How does a protein get a grip on a surface crowded with carboxylates? Charged groups are well solvated, and a binder that covers them has to replace the water it displaces with suitable partners of its own. That was the problem posed by this site on an acyl carrier protein from Streptomyces, where an acidic loop lay beside a helix bearing both polar and nonpolar side chains.

The target sequence was: MPEQEILDRLAELIREQTEFTGAITADTAFRRDLDMDSLSTVELISATERVFDVLIPYEELDDFGSVGELAGYVAKLRTG

The binder, a 115-residue nanobody, started as: QVQLQESGGGLVQAGGSLRLSCAASGSITGSYRTTWYRQAPGKQREWVATMFSDGTLVYASSVEGRFTLSRDNAKNTVYLQMNSLKPEDTAVYYCNLRNTGAEYWGQGTQVTVSS

Residues are numbered sequentially along each chain, without an antibody numbering scheme. All structures and outcomes here came from computation, and no affinity was measured.

In the starting model, the binder's Arg33, Ser53 and Arg98 met the target's loop at Glu60 and Asp63. Its Trp47 and the CDR2 stretch from Thr50 to Val58 lay along the target's helix, between Gly68 and Lys76. Each variant was built on the running best and compared with it, beginning with this design.

The first variant combined Y59R and R98Q, and the model found it far less likely to bind. The binder's Tyr59, in CDR2, had only grazed the target's Glu3, while Arg98, in CDR3, had rested against the target's Asp63 and hydrogen-bonded to its backbone. The variant could not be placed reliably. Removing a positive charge beside an acidic loop was a plausible cause, but the two substitutions were not separated.

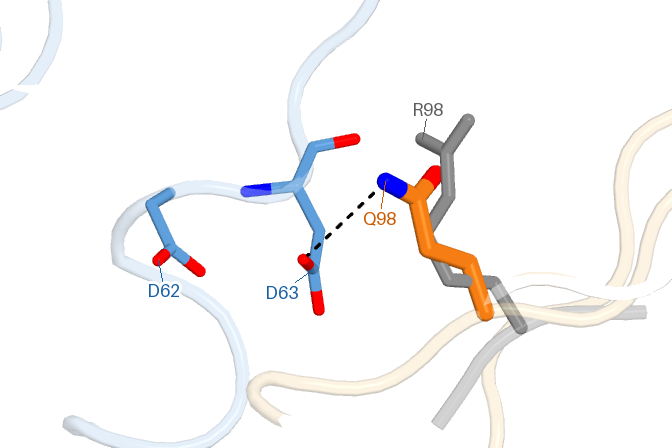
R98Q near the target's Asp62 and Asp63, with the old side chain gray, the new one orange and target residues blue. Throughout, dashed lines are the polar contacts of just the one model drawn; the discussion ignores those that don't recur across predictions.

T56Y, in CDR2, was predicted to be strongly deleterious. The binder's threonine had nestled against Tyr73 and Lys76 on the target's helix, and with tyrosine no dependable binding arrangement emerged. A large, rigid ring may have been too much for that space.

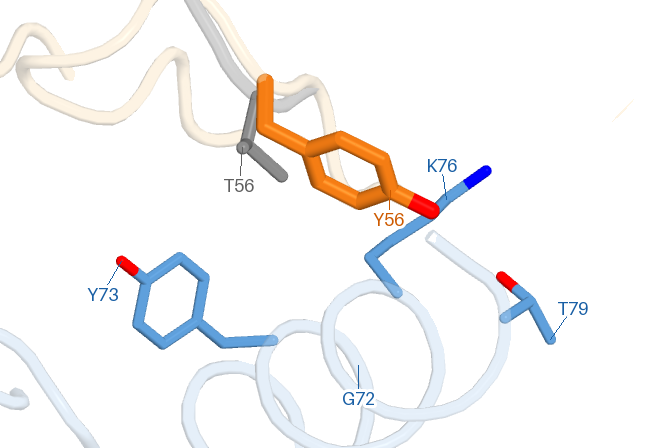
T56Y laid onto the earlier design's pose, near the target's Gly72, Tyr73 and Lys76.

With F52H, the nanobody was predicted to bind much worse. Its Phe52 had bridged the target's loop and helix, touching Glu60, Phe64, Glu69 and Tyr73. Histidine left the model unsure of the complex. It is smaller and more polar, and probably made a poor replacement against the target's aromatic rings.

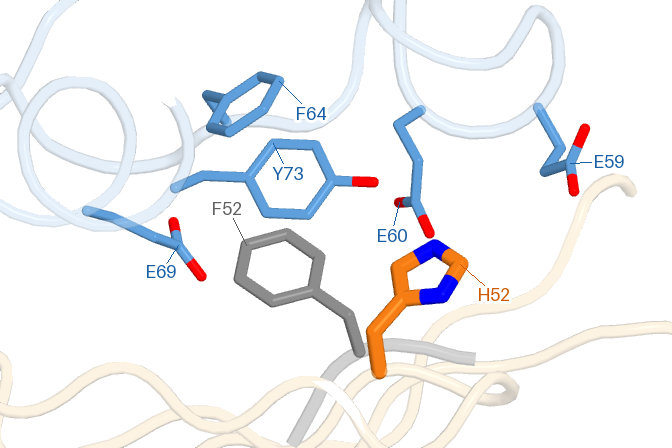
F52H laid onto the earlier design's pose, among the target's Glu60, Phe64, Glu69 and Tyr73.

R33L, in CDR1, was predicted to destabilize the complex severely. The binder's arginine had formed a salt bridge with the target's Glu60 and a hydrogen bond to the backbone of Asp63. A leucine side chain can do neither, which likely explained why no convincing orientation was found.

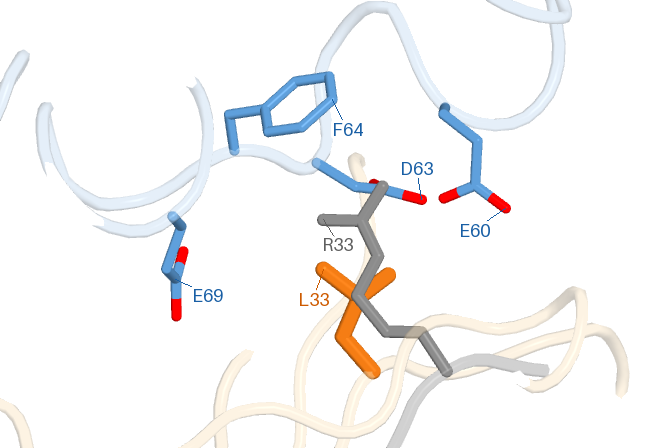
R33L beside the target's Glu60, Asp63 and Phe64.

T56I together with A102V was predicted to bind better. The binder's Ile56 kept the threonine's contacts with the target's Tyr73 and Lys76 and reached Leu77 as well. Nearby, the backbone of the binder's Leu57 gained a hydrogen bond to Lys76, although Val58 lost touch with Tyr73. Isoleucine keeps threonine's branched shape while adding nonpolar surface, a sensible match for a ring and the hydrocarbon stem of a lysine. Position 102, in CDR3, made no consistent contact before or after, so Ile56 seemed the likelier contributor, though it was not tested alone. Both substitutions entered the running best.

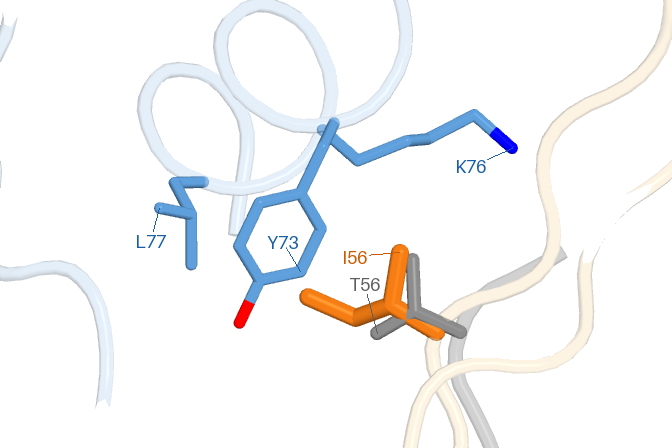
T56I against the target's Tyr73, Lys76 and Leu77.

Pairing I56A with L57F made binding less likely, by the model. The binder's Ala56 retained only the target's Tyr73, and Phe57 merely brushed Lys76, without the backbone hydrogen bond. Either change could have loosened the hold on the helix.

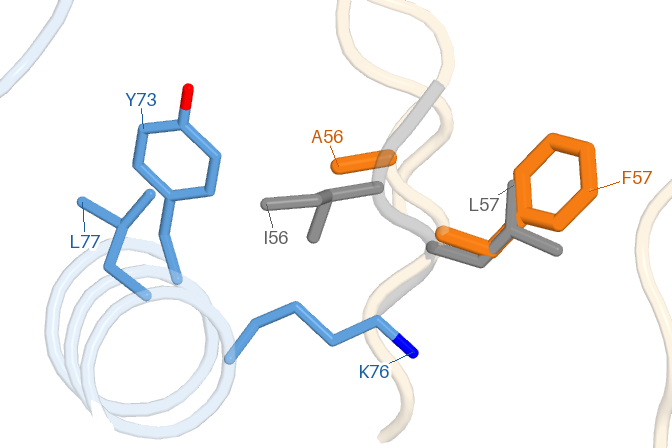
I56A and L57F near the target's Tyr73, Lys76 and Leu77.

S53K, in CDR2, was predicted to stabilize the complex. The binder's serine had hydrogen-bonded to the target's Glu60. Lysine preserved the backbone bond to that residue, lay along Glu59 and Glu60, hydrogen-bonded to the backbone of Glu59 and formed a salt bridge with Asp62. The binder's Asp54 also gained a backbone bond to Glu60. A long, positive side chain suited this acidic loop, apparently enough to outweigh losing the contact of Ile56 with the target's Leu77 and a salt bridge from Arg98 to the target's Asp63. This variant became the running best.

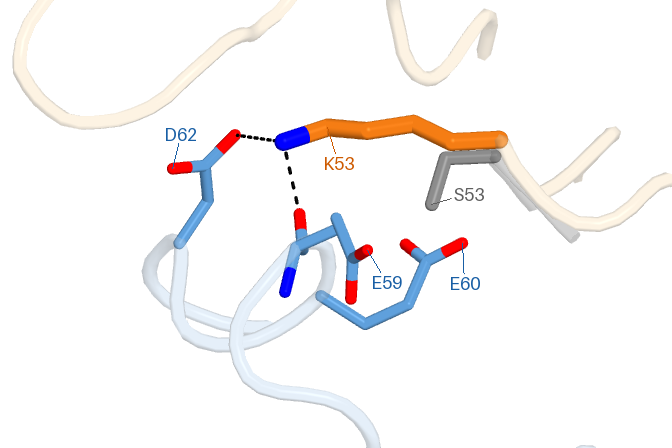
S53K beside the target's Glu59, Glu60 and Asp62.

T50S was predicted to be neutral. Like threonine, serine at this CDR2 position touched the target's Glu69 and hydrogen-bonded to it, suggesting that the methyl group added little. The running best kept its threonine.

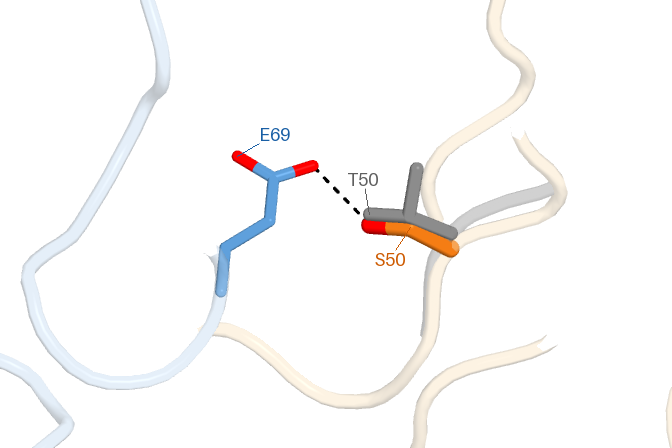
T50S next to the target's Glu69.

A variant carrying R33Y and F52Q was far less likely to bind, by the model. The binder's Arg33 had been engaging the target's Glu60, Asp63 and Phe64, with Phe52 spanning loop and helix. Without them, no reliable complex formed in the prediction. A charge and a nonpolar ring disappeared together, so their shares of the loss were unknown.

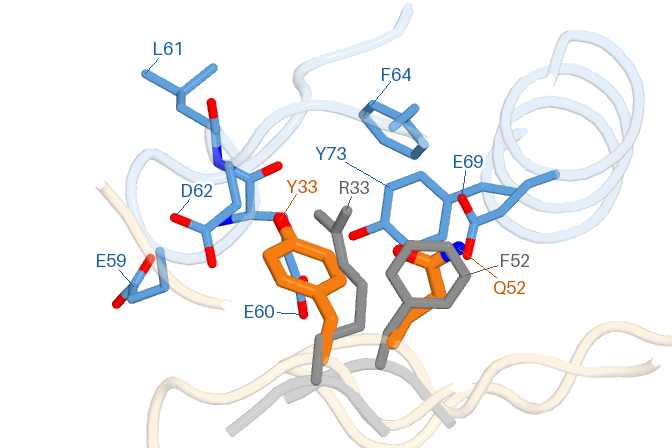
R33Y and F52Q laid onto the earlier design's pose, near the target's Glu60, Phe64, Glu69 and Tyr73.

K53S with N99H was predicted to bind worse. The binder's Ser53 still hydrogen-bonded to the target's Glu60, but the links to Glu59 and Asp62 vanished. In CDR3, Asn99 had scarcely reached Asp62, and histidine found no lasting partner. The result agreed with the earlier gain from lysine, though His99 might also have contributed.

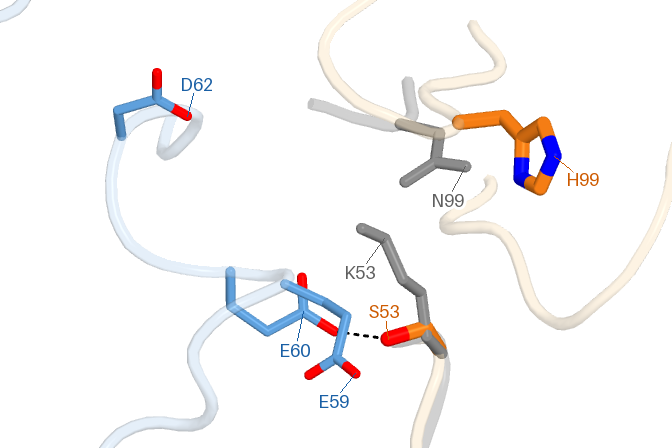
K53S and N99H near the target's Glu59, Glu60 and Asp62.

For R33W plus L57R, the prediction was a less stable complex. The binder's Trp33 spread across the target's Glu60, Asp63, Phe64 and Glu69 and hydrogen-bonded to Glu60, but gave up the salt bridge and the bonds to the loop backbone. Arg57 lost the backbone bond to the target's Lys76 and brought a like charge near it. Broader packing did not appear to cover these combined losses.

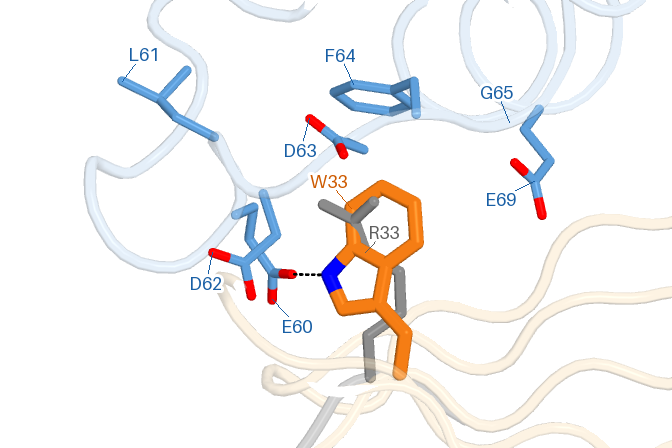
R33W among the target's Glu60, Asp63, Phe64 and Glu69.

V58S was predicted to make binding much worse. Both valine and serine at this CDR2 position sat against the target's Gly72, so the contacts did not explain the drop. One possibility was that valine's methyl groups filled the hollow that a glycine leaves on a helix, whereas a small polar side chain covered it poorly.

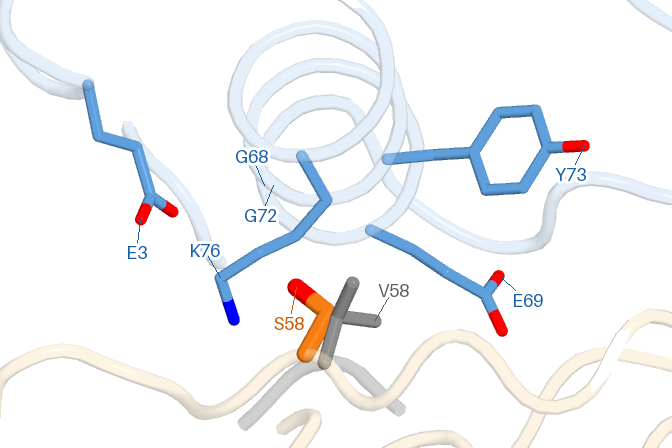
V58S facing the target's Gly72, with Glu69, Tyr73 and Lys76 nearby.

The model judged I56Y strongly deleterious. Tyrosine still touched the target's Tyr73 and Lys76, but the binder's Asp54 lost its hydrogen bonds to Glu60 and Tyr73. The ring seemed to fit only by disturbing its neighbors, consistent with the earlier result for tyrosine here.

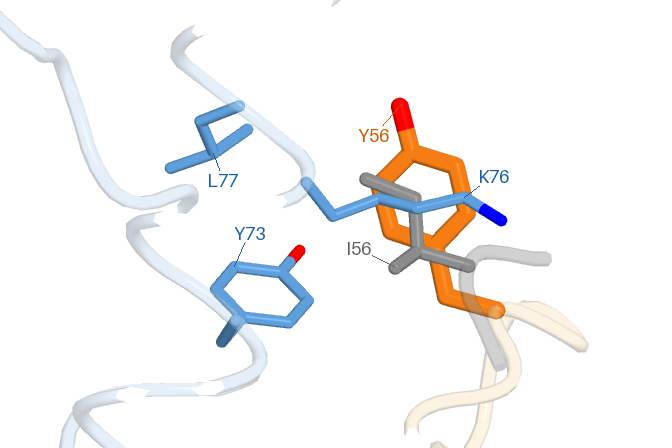
I56Y against the target's Tyr73, Lys76 and Leu77.

Together, K53R and R98Y lowered the modelled likelihood of binding. The binder's Arg53 kept most of lysine's contacts, but its salt bridge went to the target's Glu60 instead of Asp62. Tyr98 leaned on the target's Asp63 without arginine's charge or its hydrogen bond to the backbone. Either shift could have been responsible, so arginine at 53 remained an open question.

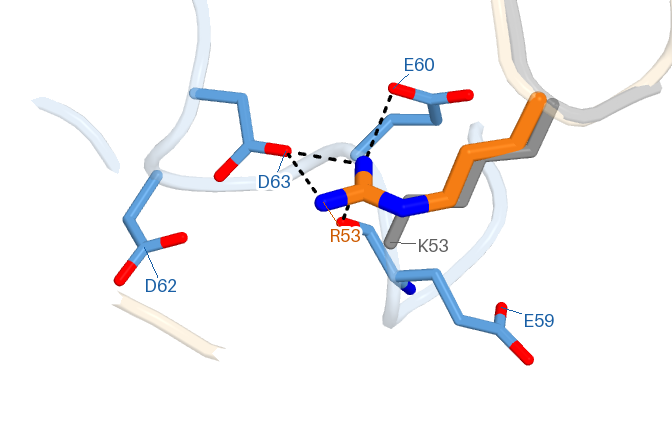
K53R beside the target's Glu59, Glu60 and Asp62.

N99G and T100G, both in CDR3, left predicted binding about the same. The binder's Asn99 had been marginal, but Thr100 had hydrogen-bonded to the target's Asp62 through both backbone and side chain. The glycines only skimmed Asp63. Perhaps those bonds had been worth little more than bonds to water. Neither substitution was carried forward.

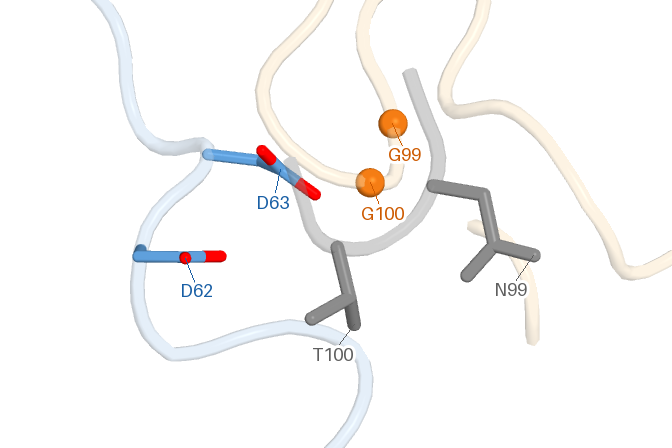
N99G and T100G near the target's Asp62 and Asp63.

K53T was predicted to be deleterious. Threonine touched the target's Glu59 and Glu60 and hydrogen-bonded to Glu60, but lost the salt bridge to Asp62 and the bond to the backbone of Glu59. Although the binder's Arg98 regained its salt bridge with Asp63, this single substitution supported the idea that position 53 benefited from length and charge.

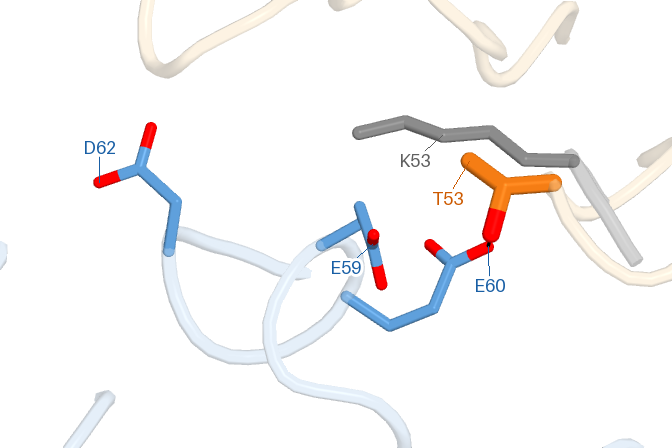
K53T beside the target's Glu59, Glu60 and Asp62.

Combining T50S with I56P gave a nanobody predicted to bind worse. Its Ser50 kept the bond to the target's Glu69, and Pro56 still met Tyr73 and Lys76. Since T50S alone had been neutral, proline was the likely cause. The contacts showed no clear reason, but proline may have constrained the CDR2 backbone unfavorably.

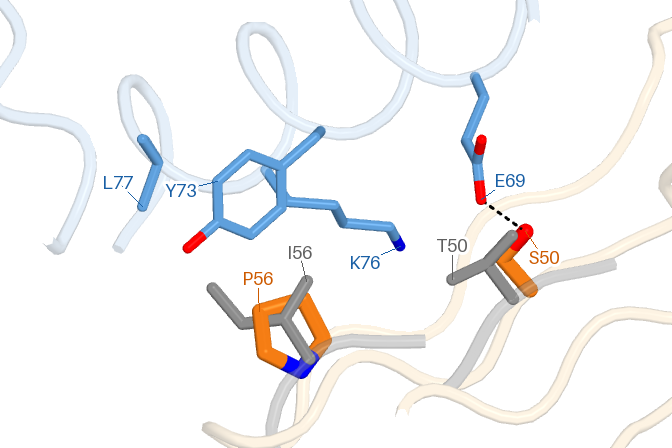
T50S and I56P near the target's Glu69, Tyr73 and Lys76.

T50P with L57K was predicted to destabilize the complex. The binder's Pro50 had no hydroxyl for the target's Glu69, and Thr35, which had also hydrogen-bonded there, let go, as did Phe52. Lys57 lost the backbone bond to the target's Lys76. Both ends of the helix contact seemed to suffer, and neither substitution could be singled out.

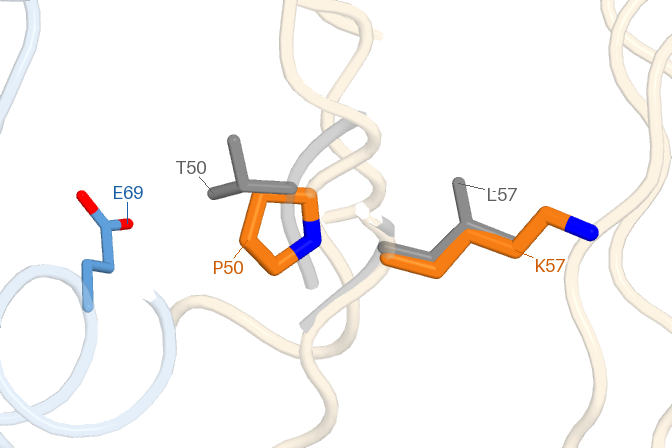
T50P and L57K, shown with the target's Glu69.

T50I and D54E made the nanobody much less likely to bind, by the model. Its Ile50 lay against the target's Glu69 without a hydrogen bond, and Thr35 lost its bond there too. Glu54 left the target's Tyr73 for Pro57, Glu59 and Glu60, bringing its negative charge close to Glu59, while the binder's Arg33 lost its salt bridge with Glu60. Covering one carboxylate without a partner and crowding others could both have been costly.

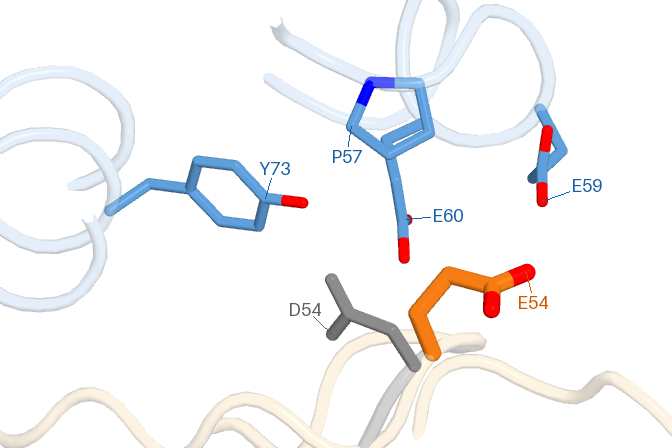
D54E near the target's Pro57, Glu59, Glu60 and Tyr73.

The best design overall therefore carried S53K, T56I and A102V. It was predicted to bind far better than the start, with moderate confidence in the modelled interface.

Its sequence was: QVQLQESGGGLVQAGGSLRLSCAASGSITGSYRTTWYRQAPGKQREWVATMFKDGILVYASSVEGRFTLSRDNAKNTVYLQMNSLKPEDTAVYYCNLRNTGVEYWGQGTQVTVSS

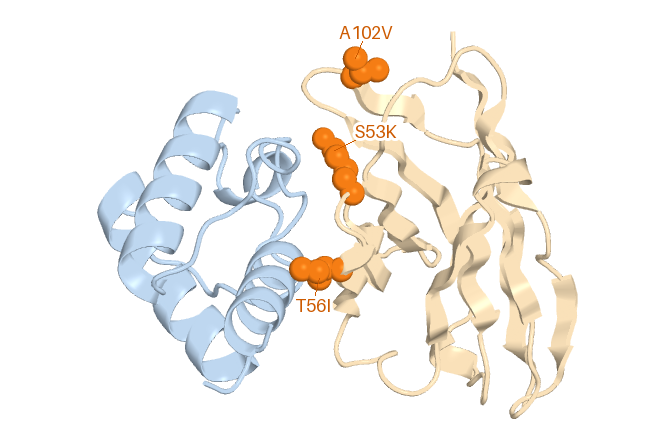
The final complex, with the target pale blue, the binder pale orange and the side chains of S53K, T56I and A102V as orange spheres.

So what did this target want? Along its acidic loop, from Glu59 to Asp63, the predictions favored long, positive hydrogen-bond donors: the binder's Arg33 and Lys53 and, on evidence from paired substitutions only, Arg98. Where loop met helix, they favored phenylalanine at binder position 52 and a small hydroxyl side chain at 50 for the target's Glu69. Along the helix, they favored compact, branched, nonpolar residues, with the binder's Val58 over Gly72 and Ile56 against Tyr73 and Lys76. Leu57 and Asp54 seemed worth keeping, though neither was changed alone, while positions 99 and 100 tolerated glycine.

The predictions argued against removing the charge at binder position 33 or 53, putting polar residues at 52 or 58, or placing tyrosine or proline at 56. More tentatively, they argued against covering the target's Glu69 with a nonpolar side chain or extending an acidic one toward its loop.